# Reshaping a nanobody against Babesia glutaredoxin-1

On one side of glutaredoxin-1 from Babesia, a patch of aliphatic and aromatic side chains lies between helices and a neighbouring strand, with polar and charged groups around its rim. This is the surface our nanobody covers. The structures are computed, and every verdict on binding is a prediction drawn from a modeled interface, not a measurement.

Target sequence: MRGSDISHWVNGSINKSKVVVFSKTTCPYCIKANGILNSVAPKQLTINQLDDNPDRAEIMEYFRETTGAATVPRVFIGGKFFGDCSKTVAANESGELKKVLEEAGCQ

Starting nanobody: QVQLQESGGGSVQPGGSLTLSCAASGYTSSFPNMGWFRQAPGKENEGVAAISRRGRYTTYADSVKGRFTISRDNAKDTVYLRMNSLKPEDTAIYYCASLNFVSLGEKAYDYWGQGTQVTVSS

Co-folded model of the target and the binder:
């Protein structure tokens, strides 16, 4: 079934690195979030660009139900959903992002 | 504050069936993703099944696939685990959990209950 295949793929993907972002290359929010994450966890970041994924619409609908929004970026840290661009920016500014990365084992 | 109460555990013979229930209360906004994990004596926690907040997406551990079914009734704030073809290796305390994400990994758990014992023995 397609729903179970997408769940399996997403769960496999979020465990490949300590920081995983589902992204689109031209999205300004993705560019901003990815830039922050690359600056603080460059060796632990995997970016999944969805631009050419034929299942993109279904993946985004999966995220609507499992994370609450069908938007990019979807940021995962330590196998947990962390947030979107706004969450990433705010957490970086407050110091929360550094704490979350440390708890996930990032340097 | 989210509270989770499991029920439906008990003793059955191999090949038997049980259905576990999990009554949820205290969540304030969206219907949460939910799951079940289990702990057998001397073993680490094993994620068993997870279901998305509206029930559209489910995932199962390979060890239970085809035998267990997770479902939810959001009108009753209840999650179920129907367990068929039970085996002695299914013996464990079963916990219901609310999940940050639909994942069997222990890091996804936000809240969990006190557990219900399932014993499968001849």
């Amino acid at each position: 079934m397609r729903g179970s295949d997408i769940s399996h793929w997403v769960n496999g993907s979020i465990n490949k690195s300590k920081v995983v972002v589902f992204s689109k290359t031209t999205c300004p929010y993705c560019i901003k979030a990815n830039g922050i994450l690359n600056s603080v966890a460059p060796k632990q970041l995997t970016i999944n660009q969805l631009d050419d994924n034929p299942d993109r619409a279904e993946i985004m609908e999966y995220f609507r139900e499992t994370t609450g929004a069908a938007t990019v970026p979807r940021v995962f840290i330590g196998g947990k959903f962390f947030g979107d661009c706004s969450k990433t920016v705010a957490a970086n500014e407050s110091g929360e992002l550094k704490k979350v990365l440390e708890e996930a084992g990032c340097q | 504050q989210v509270q989770l109460q499991e029920s439906g555990g008990g003793s059955v013979q191999p090949g038997g069936s049980l259905t576990l229930s999990c009554a949820a209360s205290g969540y304030t906004s969206s219907f949460p993703n939910m799951g079940w994990f289990r702990q057998a004596p001397g073993k680490e926690n094993e994620g068993v099944a997870a279901i998305s907040r509206r029930g559209r997406y489910t995932t199962y551990a390979d060890s239970v696939k085809g035998r267990f079914t997770i479902s939810r009734d959001n009108a009753k704030d209840t999650v179920y685990l129907r367990m068929n073809s039970l085996k002695p290796e299914d013996t464990a305390i079963y916990y219901c959990a609310s999940l940050n994400f639909v994942s069997l990994g222990e890091k996804a758990y936000d809240y969990w209950g006190q557990g219900t014992q399932v014993t499968v023995s001849s």

Residues are numbered sequentially along each chain, with no antibody numbering scheme. The nanobody's CDR2 wraps around target E65, while CDR3 lays F101 against target V10, I14, Y62, F63, T66, T67 and F76. Each mutant changes only the nanobody and is compared with the template, the best design so far.

## G55S+Y57S+F101L

The G55 backbone hydrogen-bonds to target E65, Y57 rests against target G3, Y62 and E65, and F101 covers the hydrophobic patch. Changing all three is predicted to diminish binding sharply. The mutant has no reliable pose. Losing two aromatic rings plausibly costs packing, though the changes cannot be separated.

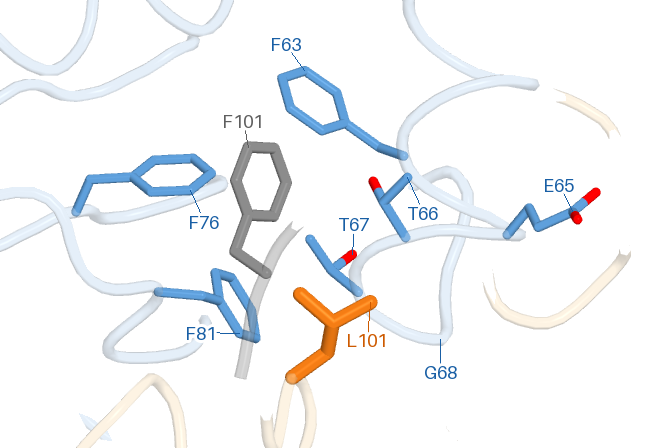
F101L laid onto the earlier design's pose, with the old side chain gray, the new one orange and target residues, including F63, T66 and F76, blue. Throughout, dashed lines are the polar contacts of just the one model drawn; some don't hold up in repeat predictions, and the text doesn't count them.

## N100Q

N100 lies against target K80 and F81 and hydrogen-bonds to the F81 backbone. With glutamine here, the nanobody is predicted to bind far more weakly, and its placement becomes uncertain. Glutamine keeps the amide but adds a methylene, so the site may demand asparagine's exact reach.

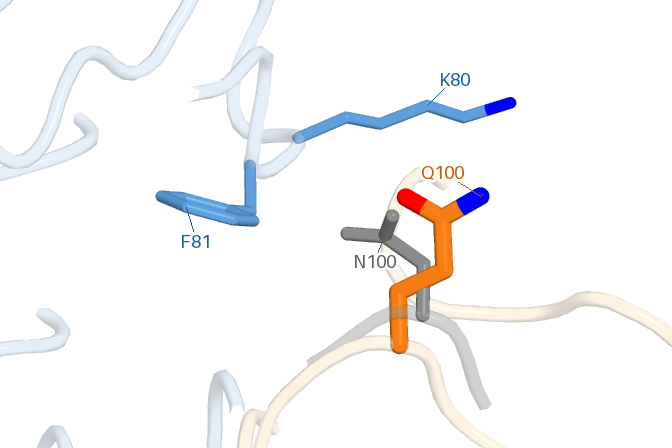
N100Q beside target K80 and F81.

## Y57T

This mutant changes only the tyrosine that meets target G3, Y62 and E65. It is predicted to bind much more weakly, with no dependable pose. A short, branched threonine probably cannot span the surface that the ring covers.

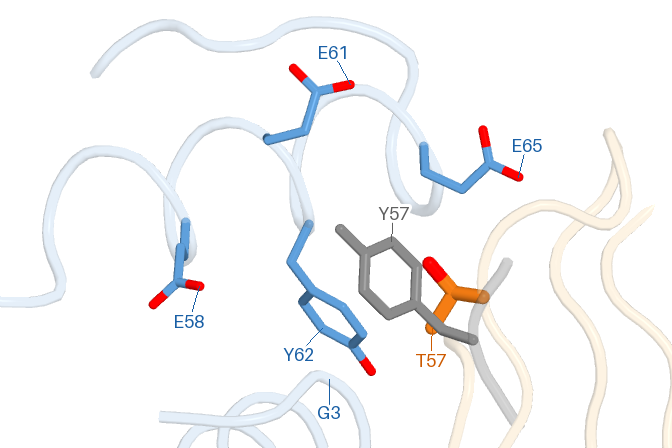
Y57T with target G3, Y62 and E65.

## N100Q+L104F+A108G

Glutamine again replaces the asparagine beside target K80 and F81, joined by changes at nanobody L104 and A108, which make no steady target contact. The trio is predicted to diminish binding greatly. No trustworthy pose emerges. N100Q alone does similar damage, so we learn little about its companions.

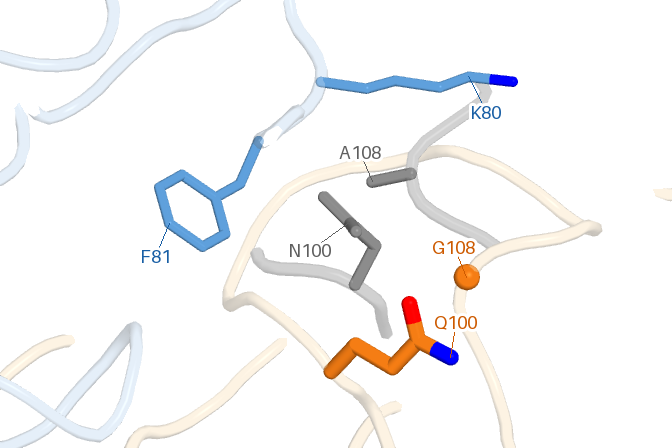
N100Q and A108G near target K80 and F81.

## R56H+Y57I+N100F

R56 bonds to target E65 through its backbone, Y57 leans on target G3, Y62 and E65, and N100 bonds to the target F81 backbone. This mutant is predicted to bind far more weakly, and the model cannot place it firmly. Phenylalanine has no hydrogen-bonding side chain and isoleucine has no ring, so either could contribute, as could the histidine.

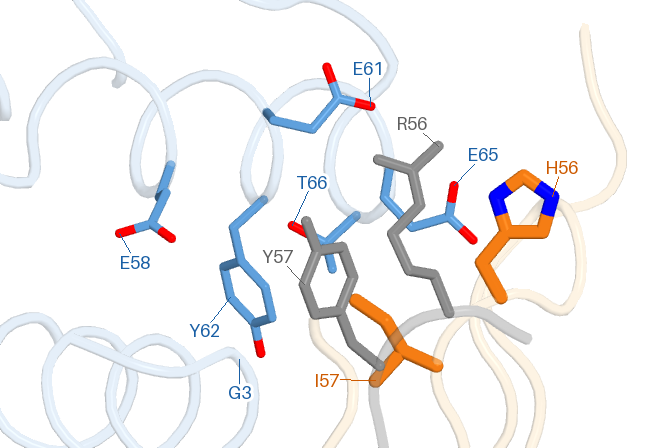
Y57I and R56H near target Y62, E65 and T66.

## S103T

Nanobody S103 hydrogen-bonds to target N11. Swapping it for threonine is predicted to boost binding, and this mutant becomes the template. The bond to N11 remains. Threonine keeps the hydroxyl and adds a methyl group, which may restrict rotation and hold the hydroxyl in a useful position.

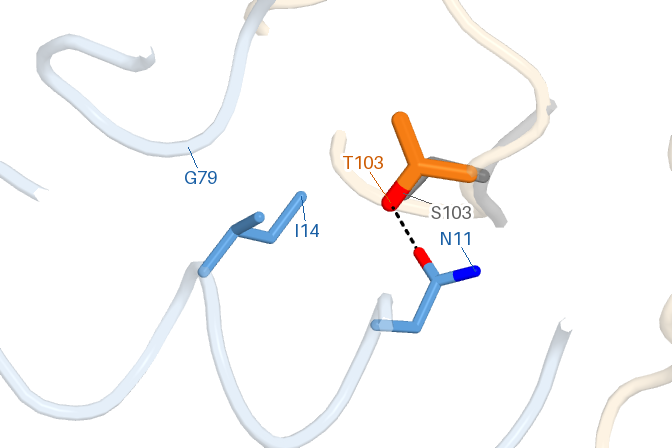
S103T with target N11, I14 and G79.

## S52H

S52 sits against target E65 and hydrogen-bonds to it. Histidine in its place is predicted to diminish binding severely, leaving the pose unresolved. The ring is probably too bulky for a loop that closes so snugly around the glutamate.

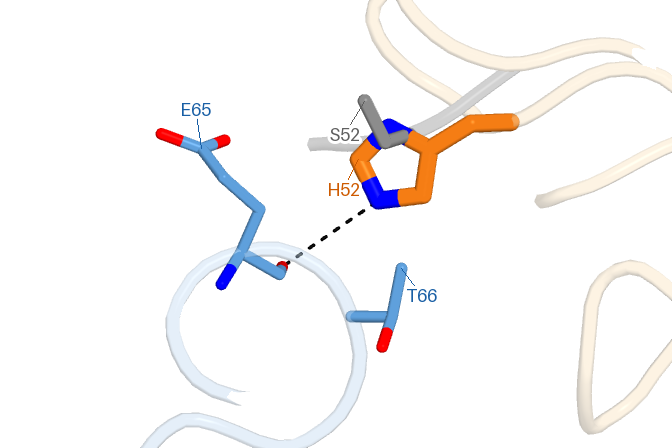
S52H beside target E65 and T66.

## R54K

R54 touches target E65 and bonds to it through its own backbone. The lysine mutant is predicted to bind more tightly, so R54K joins S103T in the template. Lysine keeps both interactions and the positive charge, which suits an acidic neighbour. The contacts do not explain the gain.

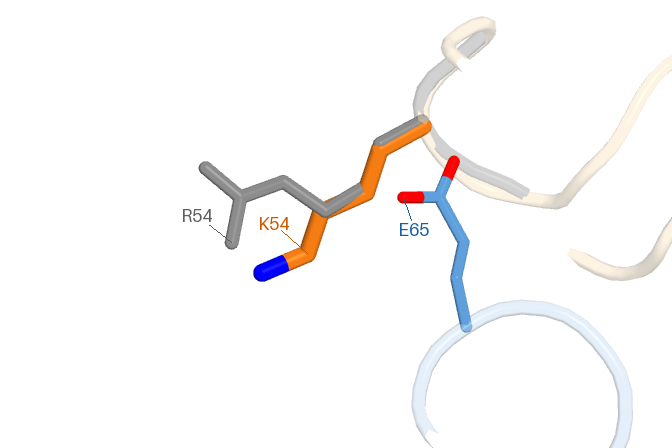
R54K next to target E65.

## R56E+V102E+K107R

The R56 backbone bonds to target E65. V102 rests on target T66 and makes a backbone bond to target N11, while K107 only grazes target G78, K80 and E103. Together, the changes are predicted to diminish binding steeply, and no reliable pose is found. One new glutamate may repel E65 and the other may bury a charge beside the hydrophobic patch, but neither is tested alone.

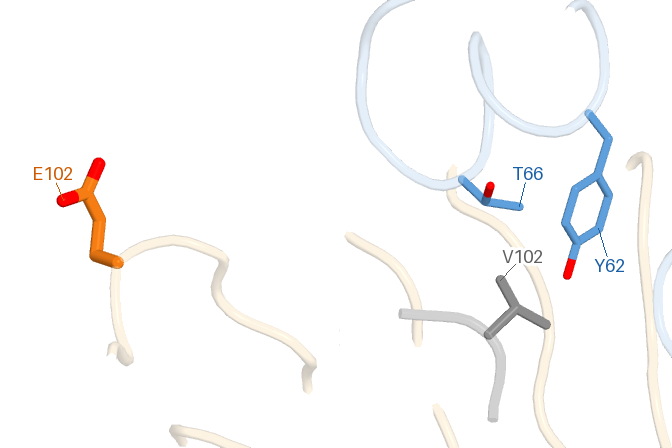
V102E laid onto the earlier design's pose, with target Y62 and T66.

## F31L+K107R+Y109V

Nanobody F31 and Y109 have no steady target contact, and K107 just brushes target G78, K80 and E103. This combination is predicted to boost binding, and all three changes enter the template.

R107 now bonds through its backbone to target K80, hydrogen-bonds to the target E103 backbone and lies against target A104. L31 and V109 still make no steady contact. Arginine's long, donor-rich side chain is a plausible source of the gain, but the other changes could help by reshaping the loops.

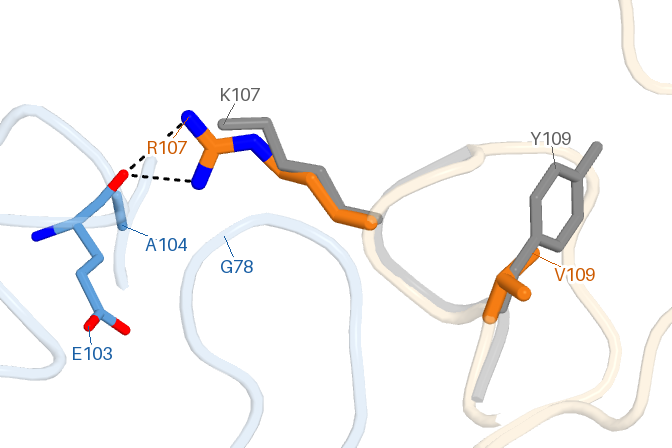
K107R and Y109V with target G78, E103 and A104.

## S52H+R53N+R107S

S52 bonds to target E65, R53 lies against that glutamate and bonds to its backbone, and R107 reaches target K80, E103 and A104. With all three replaced, the nanobody is predicted to bind much more weakly.

H52 bonds to the E65 backbone, N53 has no steady contact, and S107 trades arginine's contacts for a bond to the target G78 backbone. Although Y57 picks up target T66, N33 loses its bond to the T66 backbone and K54 lets go of E65. Both edges of the interface seem to loosen, with no single change clearly responsible.

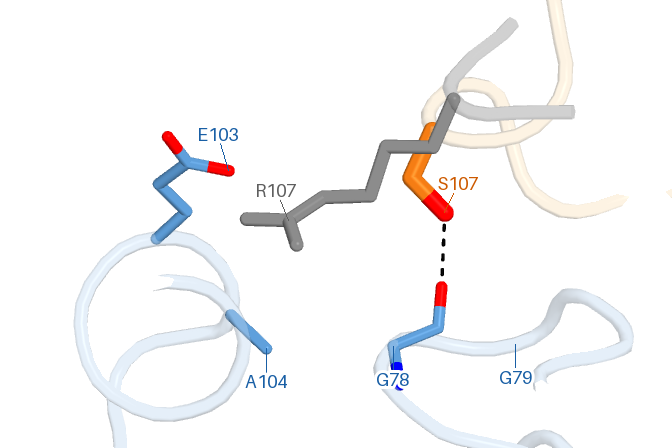
R107S among target G78, G79, E103 and A104.

## Y57I

Here isoleucine alone replaces the ring that touches target G3, Y62 and E65. The change is predicted to diminish binding greatly. I57 still meets Y62 and E65 but misses G3, and R56 now leans on E65. Farther away, N100 loses its packing against target K80, and R107 its backbone bond to that residue. A smaller side chain may let the whole nanobody shift, so hydrophobicity alone seems insufficient.

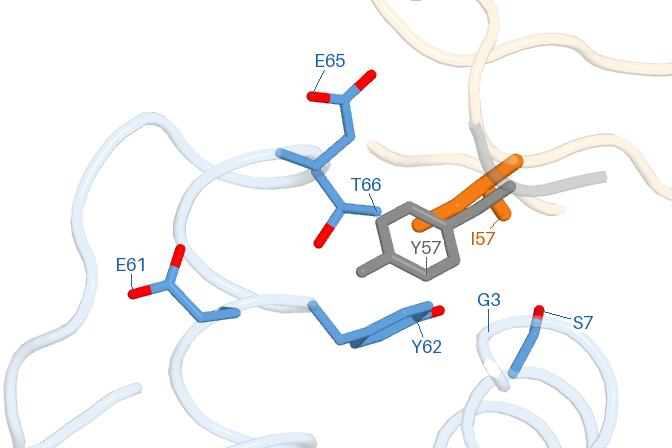
Y57I with target G3, Y62, E65 and T66.

## T103S

This change returns nanobody T103, the partner of target N11, to serine. The mutant is predicted to bind more weakly, so threonine stays. Serine now only skims target N11 and G79, while R107 gains a bond to the target G78 backbone. Serine does bond to N11 in the starting design, which suggests that it can make the contact but holds it less steadily.

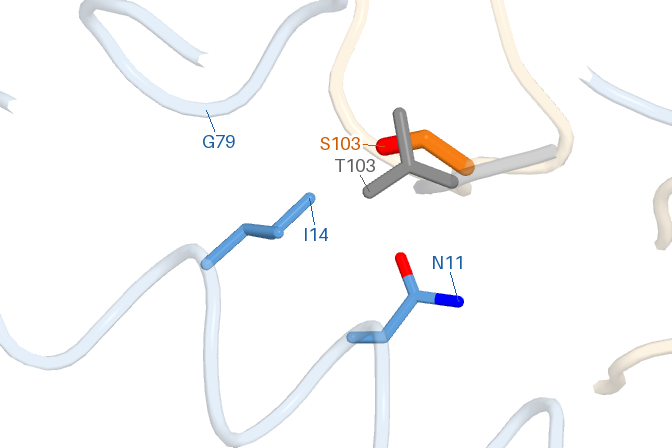
T103S near target N11, I14 and G79.

## N100Y

Tyrosine replaces the asparagine that touches target K80 and bonds to the F81 backbone. This mutant is predicted to bind far more weakly and has no settled pose. As with glutamine and phenylalanine, the side chain may simply be too large for a spot so close to the target's strand.

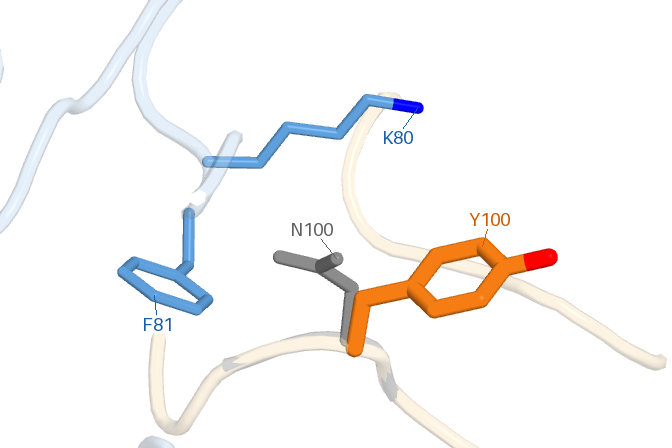
N100Y beside target K80 and F81.

## A108W

A108 makes only glancing contact with target K80. Tryptophan here is predicted to diminish binding markedly. It does touch target G79 and K80 and bonds to the G79 backbone. However, F101 loses target F63, and both V102 and T103 lose their bonds to target N11. The large ring appears to gain its contacts by prying CDR3 from more valuable ones.

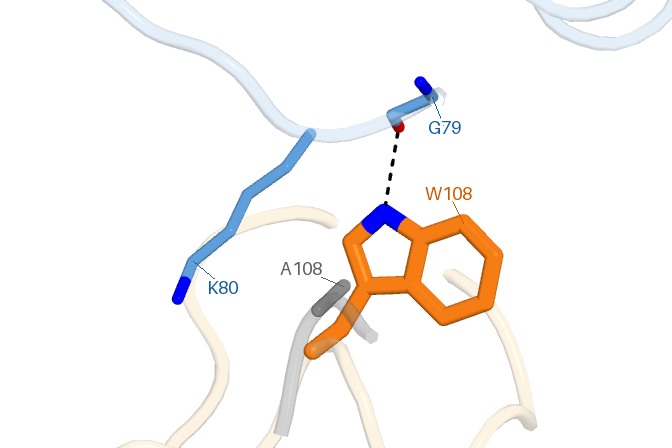
A108W with target G79 and K80.

## S52N+G55D+T103V

S52 and the G55 backbone both bond to target E65, and nanobody T103 bonds to target N11. The triple mutant is predicted to bind much more weakly, with no convincing pose. Asparagine adds bulk, aspartate brings negative charge toward E65, and valine lacks threonine's hydroxyl. Any of these could matter.

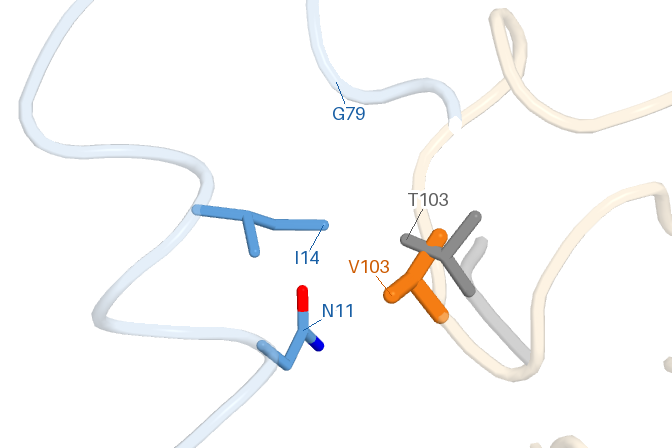
T103V with target N11, I14 and G79.

## T103I

Isoleucine takes over from the threonine bonded to target N11, a change predicted to diminish binding sharply. I103 makes only faint contact with target N11, I14 and G79, and the hydrogen bond is gone. Since isoleucine is branched like threonine, branching is apparently not enough without a hydroxyl and a compact size.

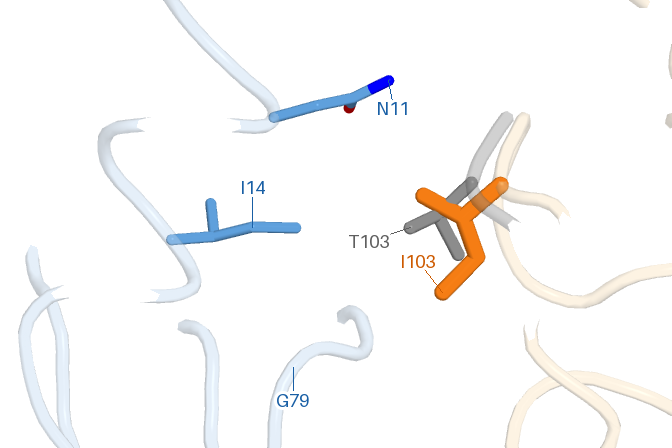
T103I among target N11, I14 and G79.

## N33R

N33, in CDR1, hydrogen-bonds to the target T66 backbone. The arginine mutant is predicted to bind far more weakly. R33 scarcely reaches T66. R56 gains a salt bridge to target E61 and R107 settles against target G78, but F101 loses target F63 and R107 loses its backbone bond to target K80. The long side chain probably disturbs the fit more than the new contacts can repay.

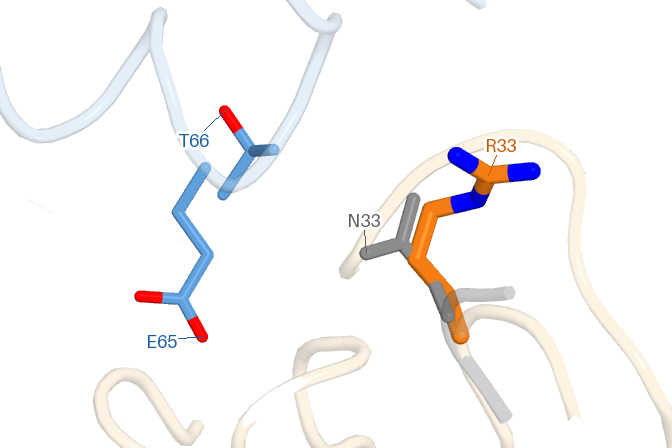
N33R near target E65 and T66.

## What this target wants

The best design carries F31L+R54K+S103T+K107R+Y109V. It is predicted to bind much more tightly than the starting nanobody, and its modeled interface is confident.

Final nanobody: QVQLQESGGGSVQPGGSLTLSCAASGYTSSLPNMGWFRQAPGKENEGVAAISRKGRYTTYADSVKGRFTISRDNAKDTVYLRMNSLKPEDTAIYYCASLNFVTLGERAVDYWGQGTQVTVSS

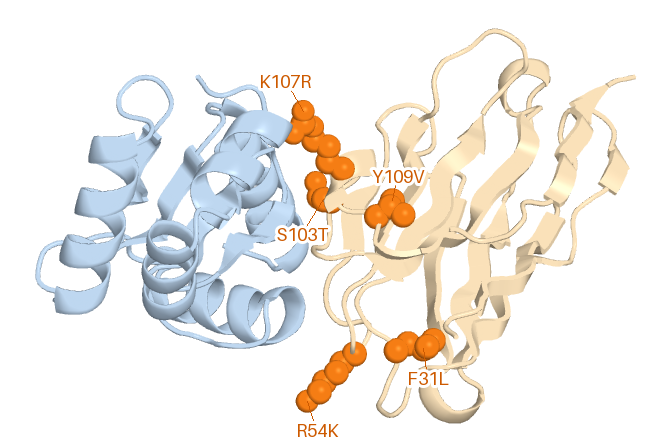
The whole final complex, with the target pale blue, the nanobody pale orange and side chains that differ from the start as orange spheres.

The predictions favor keeping a hydrophobic centre, with F101 against target V10, I14, Y62, F63, T66, T67, F76 and now F81, although F101 is never changed alone. Beside it, V102 touches target T66 and bonds to target N11 through its backbone. Position 57 favors tyrosine's broad ring across target G3, Y62 and E65.

Around that centre, the predictions favor compact polar side chains: N33 for the target T66 backbone, N100 for the target F81 backbone, and threonine at nanobody position 103 for target N11. Target E65 is best served by a close-fitting CDR2 loop, with a small S52, lysine at 54 and hydrogen bonds from the backbone of K54, G55 and R56. Arginine at 107 extends the interface to target K80, E103 and A104, though its benefit is seen only alongside F31L and Y109V.

The predictions argue against larger side chains at nanobody positions 33, 52, 100 and 108, smaller ones at 57, and losing the hydroxyl at 103. Acidic residues near target E65 or the hydrophobic patch also look risky, on evidence from combined changes only. Above all, they disfavor winning a new contact at the rim at the expense of the fit at the centre.